The target is a cupin domain-containing protein from the Bacteroidota/Chlorobiota group: MNTFRVTRVYHDAAGESHFAEDEYPLTDKGAIGSLSEQVQVKSLIFRTVPPTYDFDFHNAPQKQFIVLLDGSIEIETSLGEKRVFNAGEVIKVEDTEGKGHRTRNLIPVTRHSVFITYE

The starting design is a 66-residue minibinder: MTPAEEARRYFARERAMARRRLEEAEREGASPGDVAYFRRQLAFVEEAEQLFEETGDESIPFPLEG

The site combines target strands, bearing residues such as I45, R47 and F115, with loops that include Y53 to Q62 and T96 to K99. The binder meets it with its first two helices, part of a third, and a short tail. All structures and binding outcomes here come from computation, not measurement.

## Step 1: Position 44

What is the predicted effect of the binder change F44->P on binding?

Result: Negative, and strongly so. In helix 2, F44 rests against target F55; with proline, the binder has no reliable placement. Proline lacks a backbone NH and probably distorts the helix.

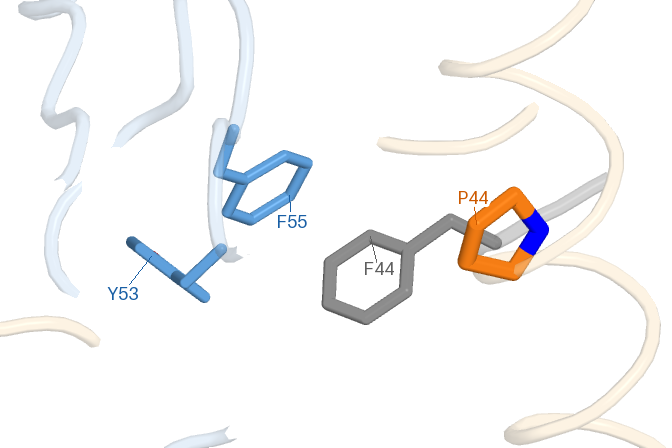
F44->P overlaid on the earlier pose, with the old side chain gray, the new one orange, and target Y53 and F55 blue. Dashes in these pictures mark polar contacts in a single prediction; the text goes by what most predictions agree on, which may be fewer bonds.

## Step 2: Position 21

True or false: the R21->L variant is predicted to bind less tightly than the running best.

Result: True, far less tightly. From helix 1, R21 forms a salt bridge with target D56, lies against F57 and hydrogen-bonds to its backbone. Leucine offers neither charge nor side-chain hydrogen bonds, which may be why no convincing complex emerges.

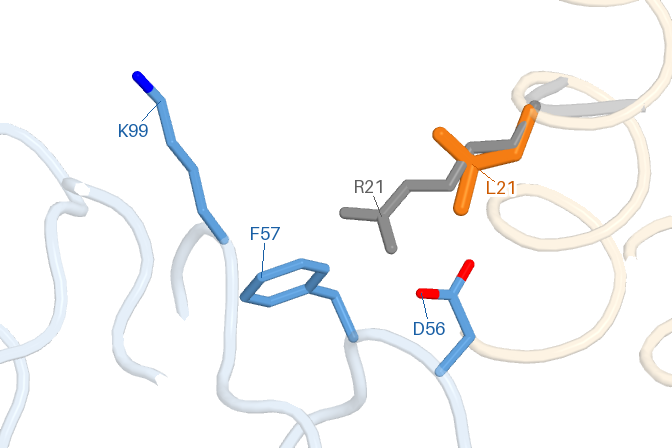
R21->L overlaid on the earlier pose, near target D56, F57 and K99.

## Step 3: Position 41

Does Q41->F reduce the binder's predicted affinity?

Result: Yes, sharply. Q41, in helix 2, touches target F55 and D56 and hydrogen-bonds to the backbone of D54 and D56. The variant's position on the target is uncertain. A bulky ring that cannot make those bonds probably suits this stretch poorly.

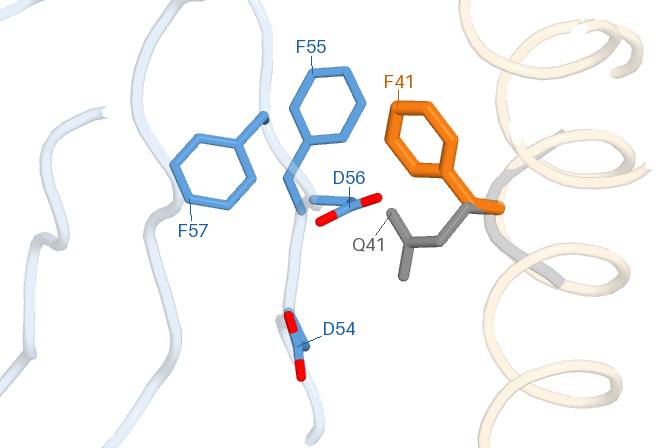
Q41->F overlaid on the earlier pose, beside target D54 to F57.

## Step 4: Position 41

Would Q41->N be expected to hurt the binder's grip?

Result: No, it should improve it greatly, and this variant becomes the running best. N41 still touches target F55 and D56 and bonds to the D56 backbone, though no longer to that of D54. Binder Y37 gains a bond to the target D56 backbone, while binder R21 loses its bond to target F57 and binder P63 its packing against target R47. The shorter amide may let helix 2 settle more comfortably against the loop.

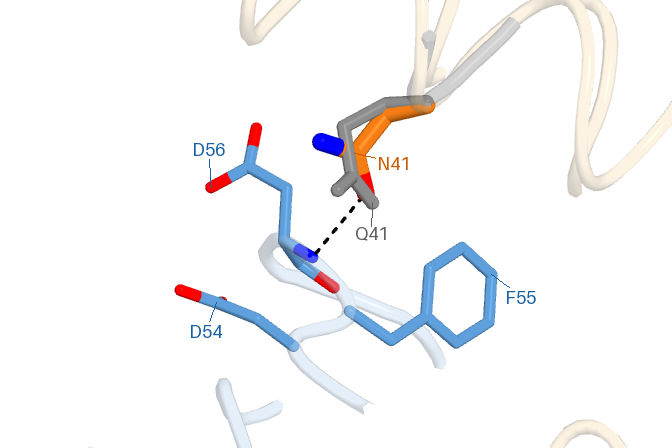
Q41->N beside target D54, F55 and D56.

## Step 5: Position 66

How does G66->M affect predicted binding?

Result: Negatively, by a wide margin. G66 ends the binder, its backbone hydrogen-bonded to target Y53 and R111. With methionine, no dependable binding arrangement appears, suggesting that the tail's tip has little room for a large side chain.

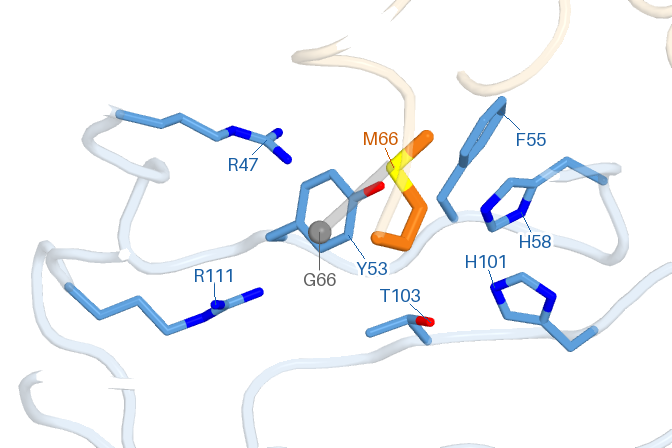
G66->M among target residues including R47, Y53, H101 and R111.

## Step 6: Position 41

True or false: N41->M loosens modelled binding relative to the running best.

Result: True, severely. Methionine cannot reproduce the amide's bond to the target D56 backbone, and the binder cannot be placed with confidence. Taken with phenylalanine, this suggests that the position needs a polar group, preferably on a short side chain.

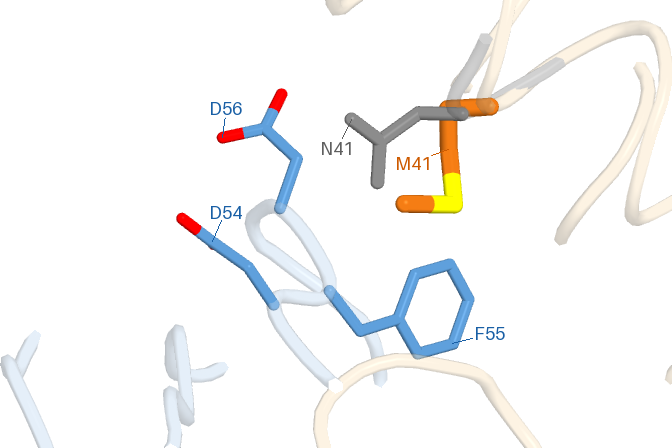
N41->M overlaid on the earlier pose, beside target D54, F55 and D56.

## Step 7: Position 37

Does Y37->L lower the computed affinity?

Result: Yes, greatly. Y37, in helix 2, lies against target D54 and D56 and hydrogen-bonds to D54, R102 and the D56 backbone. Leucine only grazes R102, and binder F44 loses contact with target Y53. Tyrosine's reach and hydroxyl probably let it tie these polar residues together.

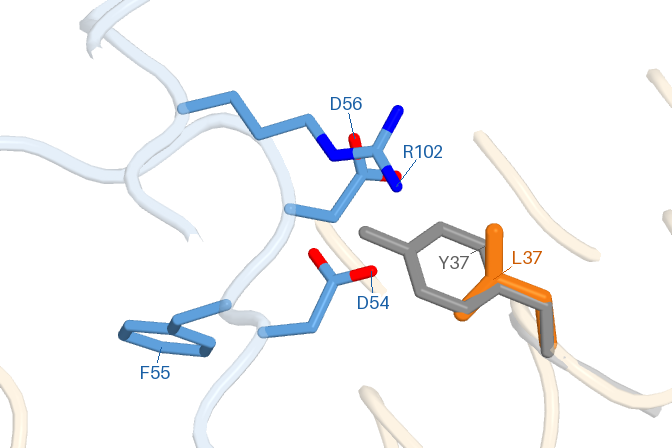
Y37->L near target D54, D56 and R102.

## Step 8: Position 65

Would E65->N weaken the binder's predicted hold?

Result: Yes, it would. In the tail, both residues hydrogen-bond to target H58 and H101 and, through their backbone, to R47. But glutamate packs against target P61, I66, V93 and F115, whereas asparagine packs only against A60 and P61. The shorter, neutral side chain seems to suit this pocket less well, despite added contact between binder P61 and target P61.

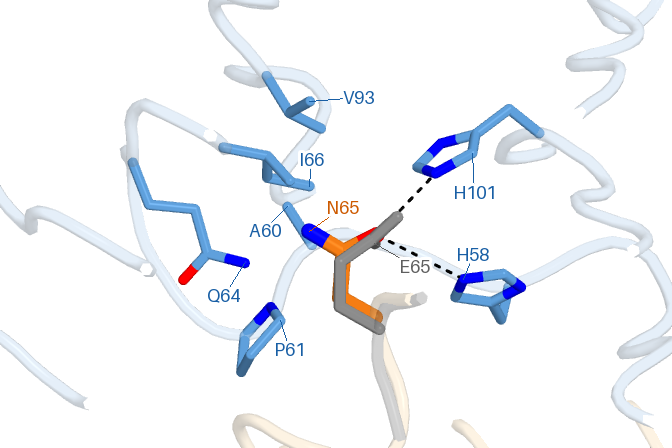
E65->N among target residues including H58, P61, I66 and H101.

## Step 9: Position 63

What is the modelled effect of P63->L on binding?

Result: Positive, so L63 joins N41 in the running best. This helix 3 position keeps its backbone bond to target R47, and the gains fall to its neighbours: binder F62 reaches target Q64, while binder L64 meets target F55 and bonds through its backbone to H58. Binder F44 loses contact with target Y53. Removing proline's constraint may help the segment seat itself.

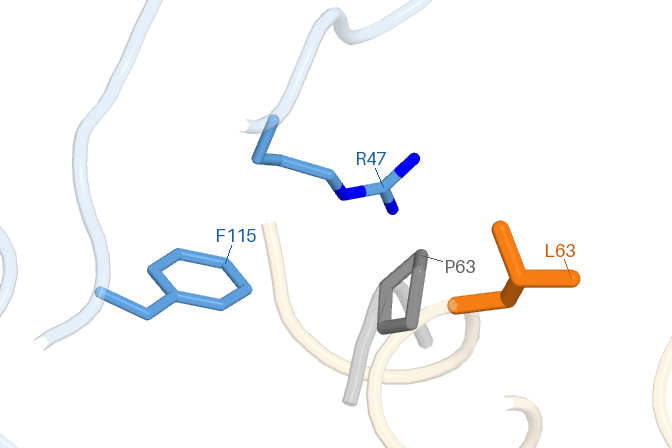
P63->L with target R47 and F115.

## Step 10: Position 63

True or false: the L63->D variant is expected to bind less tightly than the running best.

Result: True, much less. The backbone bond to target R47 gives way to a glancing contact, and binder L64 loses its bond to target H58. A nearby arginine does not guarantee a salt bridge; aspartate, a poor helix former, may instead unsettle the backbone.

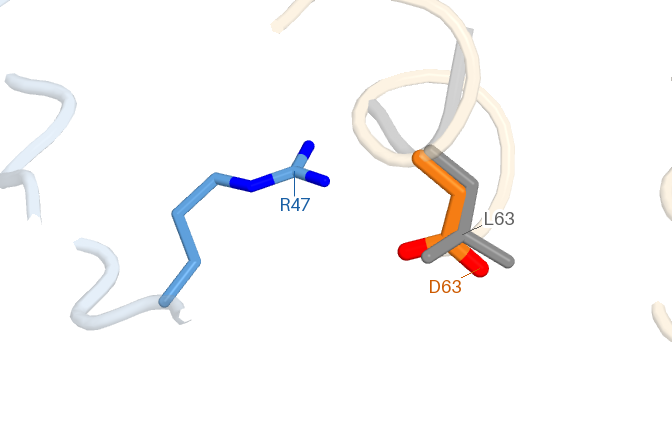
L63->D beside target R47.

## Step 11: Positions 44 and 64

Do F44->V and L64->Y together reduce predicted affinity?

Result: Yes, steeply. Both positions still touch target F55, and Y64 keeps the backbone bonds to target Y53 and H58. Binder N41 loses its bond to the target D56 backbone, but the contacts otherwise explain little, and neither change can be blamed alone.

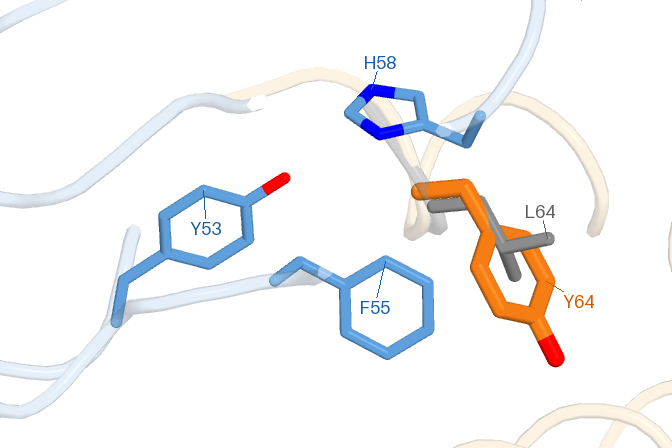
L64->Y with target Y53, F55 and H58.

## Step 12: Position 37

Would Y37->D hurt the modelled grip?

Result: Yes, it would weaken it. Where tyrosine engages target D54, D56 and R102, aspartate makes no lasting contact. It is short and may be repelled by the target's aspartates. Binder M17, F38 and N41 also lose packing against target F57, D56 and F55, respectively, although binder R21 regains its bond to the F57 backbone.

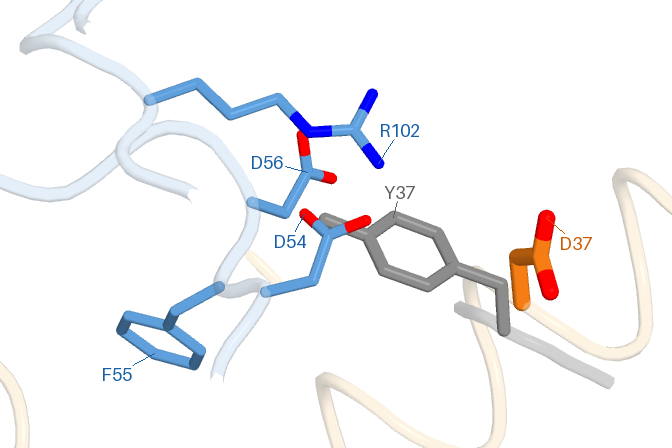
Y37->D near target D54, D56 and R102.

## Step 13: Positions 21 and 65

What is the predicted effect of R21->K with E65->D?

Result: Negative. K21 keeps the salt bridge to target D56 but leaves F57. D65 still bonds to target H58 and H101 and adds Q64, yet loses the backbone bond to R47 and the packing against I66 and F115. Both charges are preserved, so lost reach at either position may be responsible.

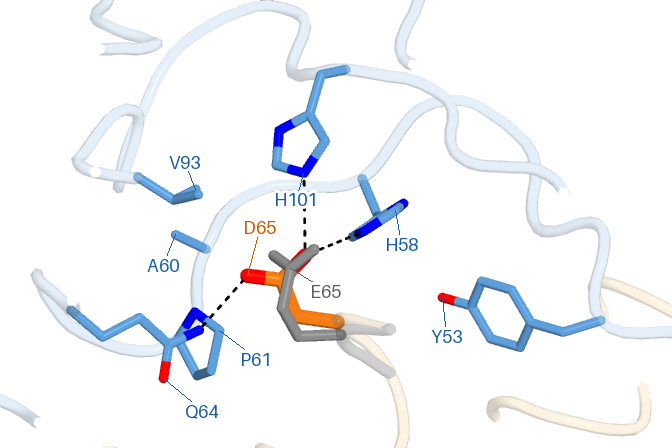
E65->D among target residues including H58, P61, Q64 and H101.

## Step 14: Position 63

True or false: L63->K gives weaker computed binding than the running best.

Result: True. The backbone bond to target R47 survives, but binder L64 loses its bond to target H58, and binder R21 comes away from target F57. With either charge faring worse than leucine, an uncharged helix former seems to support this segment best.

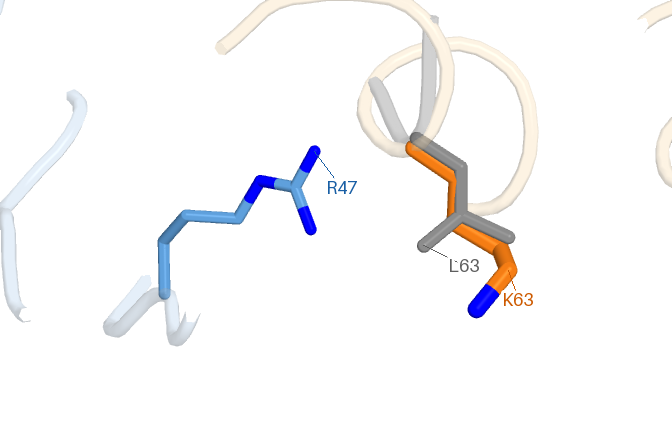
L63->K beside target R47.

## Step 15: Positions 44 and 61

Do the binder changes F44->K and P61->L lower the expected affinity?

Result: No, they leave it about the same, and the running best stays. K44 still lies against target F55 and adds a bond to the D54 backbone. Binder L61, in helix 3, packs against target P61, which the proline only brushes. Binder N41 loses contact with target F55, so gains and losses may cancel.

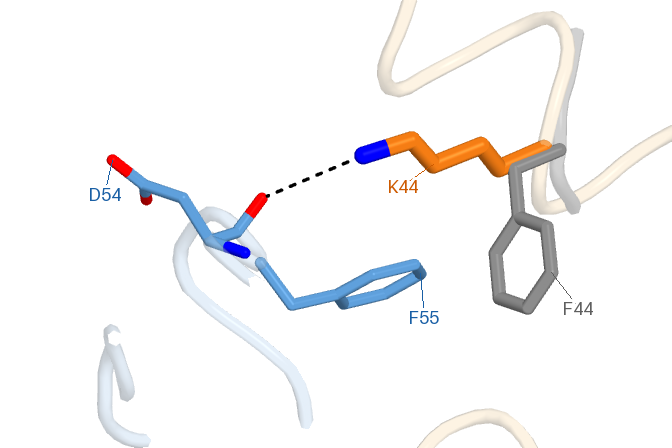
F44->K with target D54 and F55.

## Step 16: Position 10

Would Y10->W loosen the predicted grip?

Result: Yes, it would. In helix 1, both rings touch target P61 and hydrogen-bond to the N59 backbone. Tryptophan adds a bond to the target A60 backbone but stops packing against N59. The larger ring may fit less snugly, outweighing the added bond.

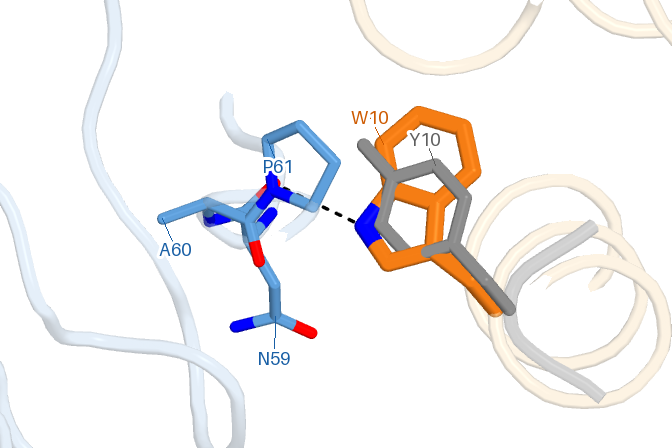
Y10->W beside target N59, A60 and P61.

## Step 17: Positions 14 and 38

What is the computed effect on binding of E14->W with F38->R?

Result: Negative, and heavily so. In helix 1, W14 stays against target H58 but trades glutamate's bond to the N59 backbone for one to the F57 backbone. In helix 2, R38 scarcely reaches target D56, where phenylalanine rests. Binder R13 loses its bonds to target N59 and T96, and binder V45 leaves target F55. Either change could drive this wider disruption.

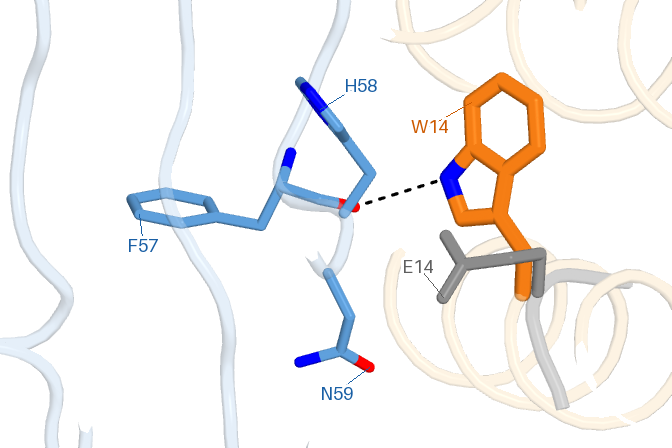
E14->W with target F57, H58 and N59.

## Step 18: Positions 17 and 44

True or false: the variant with M17->R and F44->M is predicted to bind less tightly than the running best.

Result: False; it is predicted to bind more tightly, and both changes are kept. In helix 1, M17 rests against target F57 and K99, whereas R17 hydrogen-bonds to N59 and the G98 backbone. M44 preserves contact with target F55. Binder R21 loses its packing against target F57, and binder L64 its bond to target H58. Arginine's bridge between loops is a plausible benefit, but neither change is tested alone.

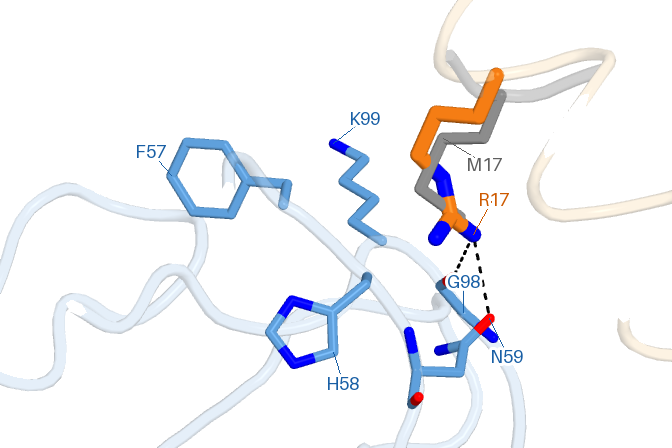
M17->R near target F57, N59, G98 and K99.

## What this target wants

The best design of the series carries M17->R, Q41->N, F44->M and P63->L, and its predicted binding is far better than the start's.

Its sequence is: MTPAEEARRYFARERARARRRLEEAEREGASPGDVAYFRRNLAMVEEAEQLFEETGDESIPFLLEG

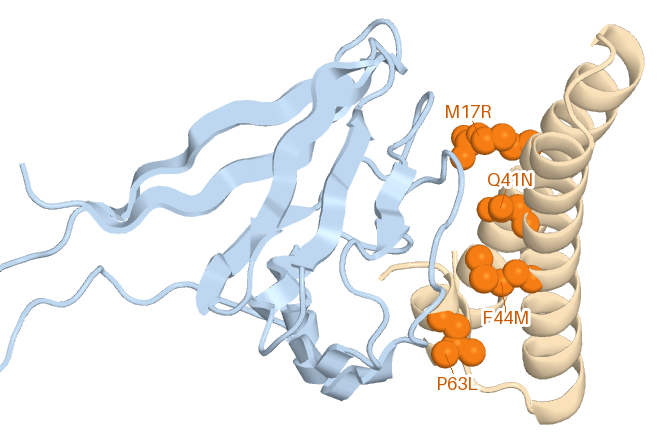
The whole final complex, with the target pale blue, the binder pale orange, and side chains that differ from the start as orange spheres.

The predictions favor a binder that grips the target's Y53 to Q62 loop with well-sized polar side chains. Around target D56, that means tyrosine at binder position 37, a short amide at 41 and a positive charge at 21, with arginine the best supported. Binder Y10, R13, E14 and R17 all bond to target N59. Position 44 covers target F55, and long, flexible side chains appear acceptable there, though only paired changes support this.

At the binder's far end, F62 lies against the target strands while positions 63 to 66 make backbone hydrogen bonds. Here the predictions favor leucine at 63, glutamate's full reach at 65 and glycine at 66. They disfavor proline at 44, leucine at 21, large nonpolar residues at 41 or 66, shorter side chains at 37 or 65, charge at 63 and tryptophan at 10.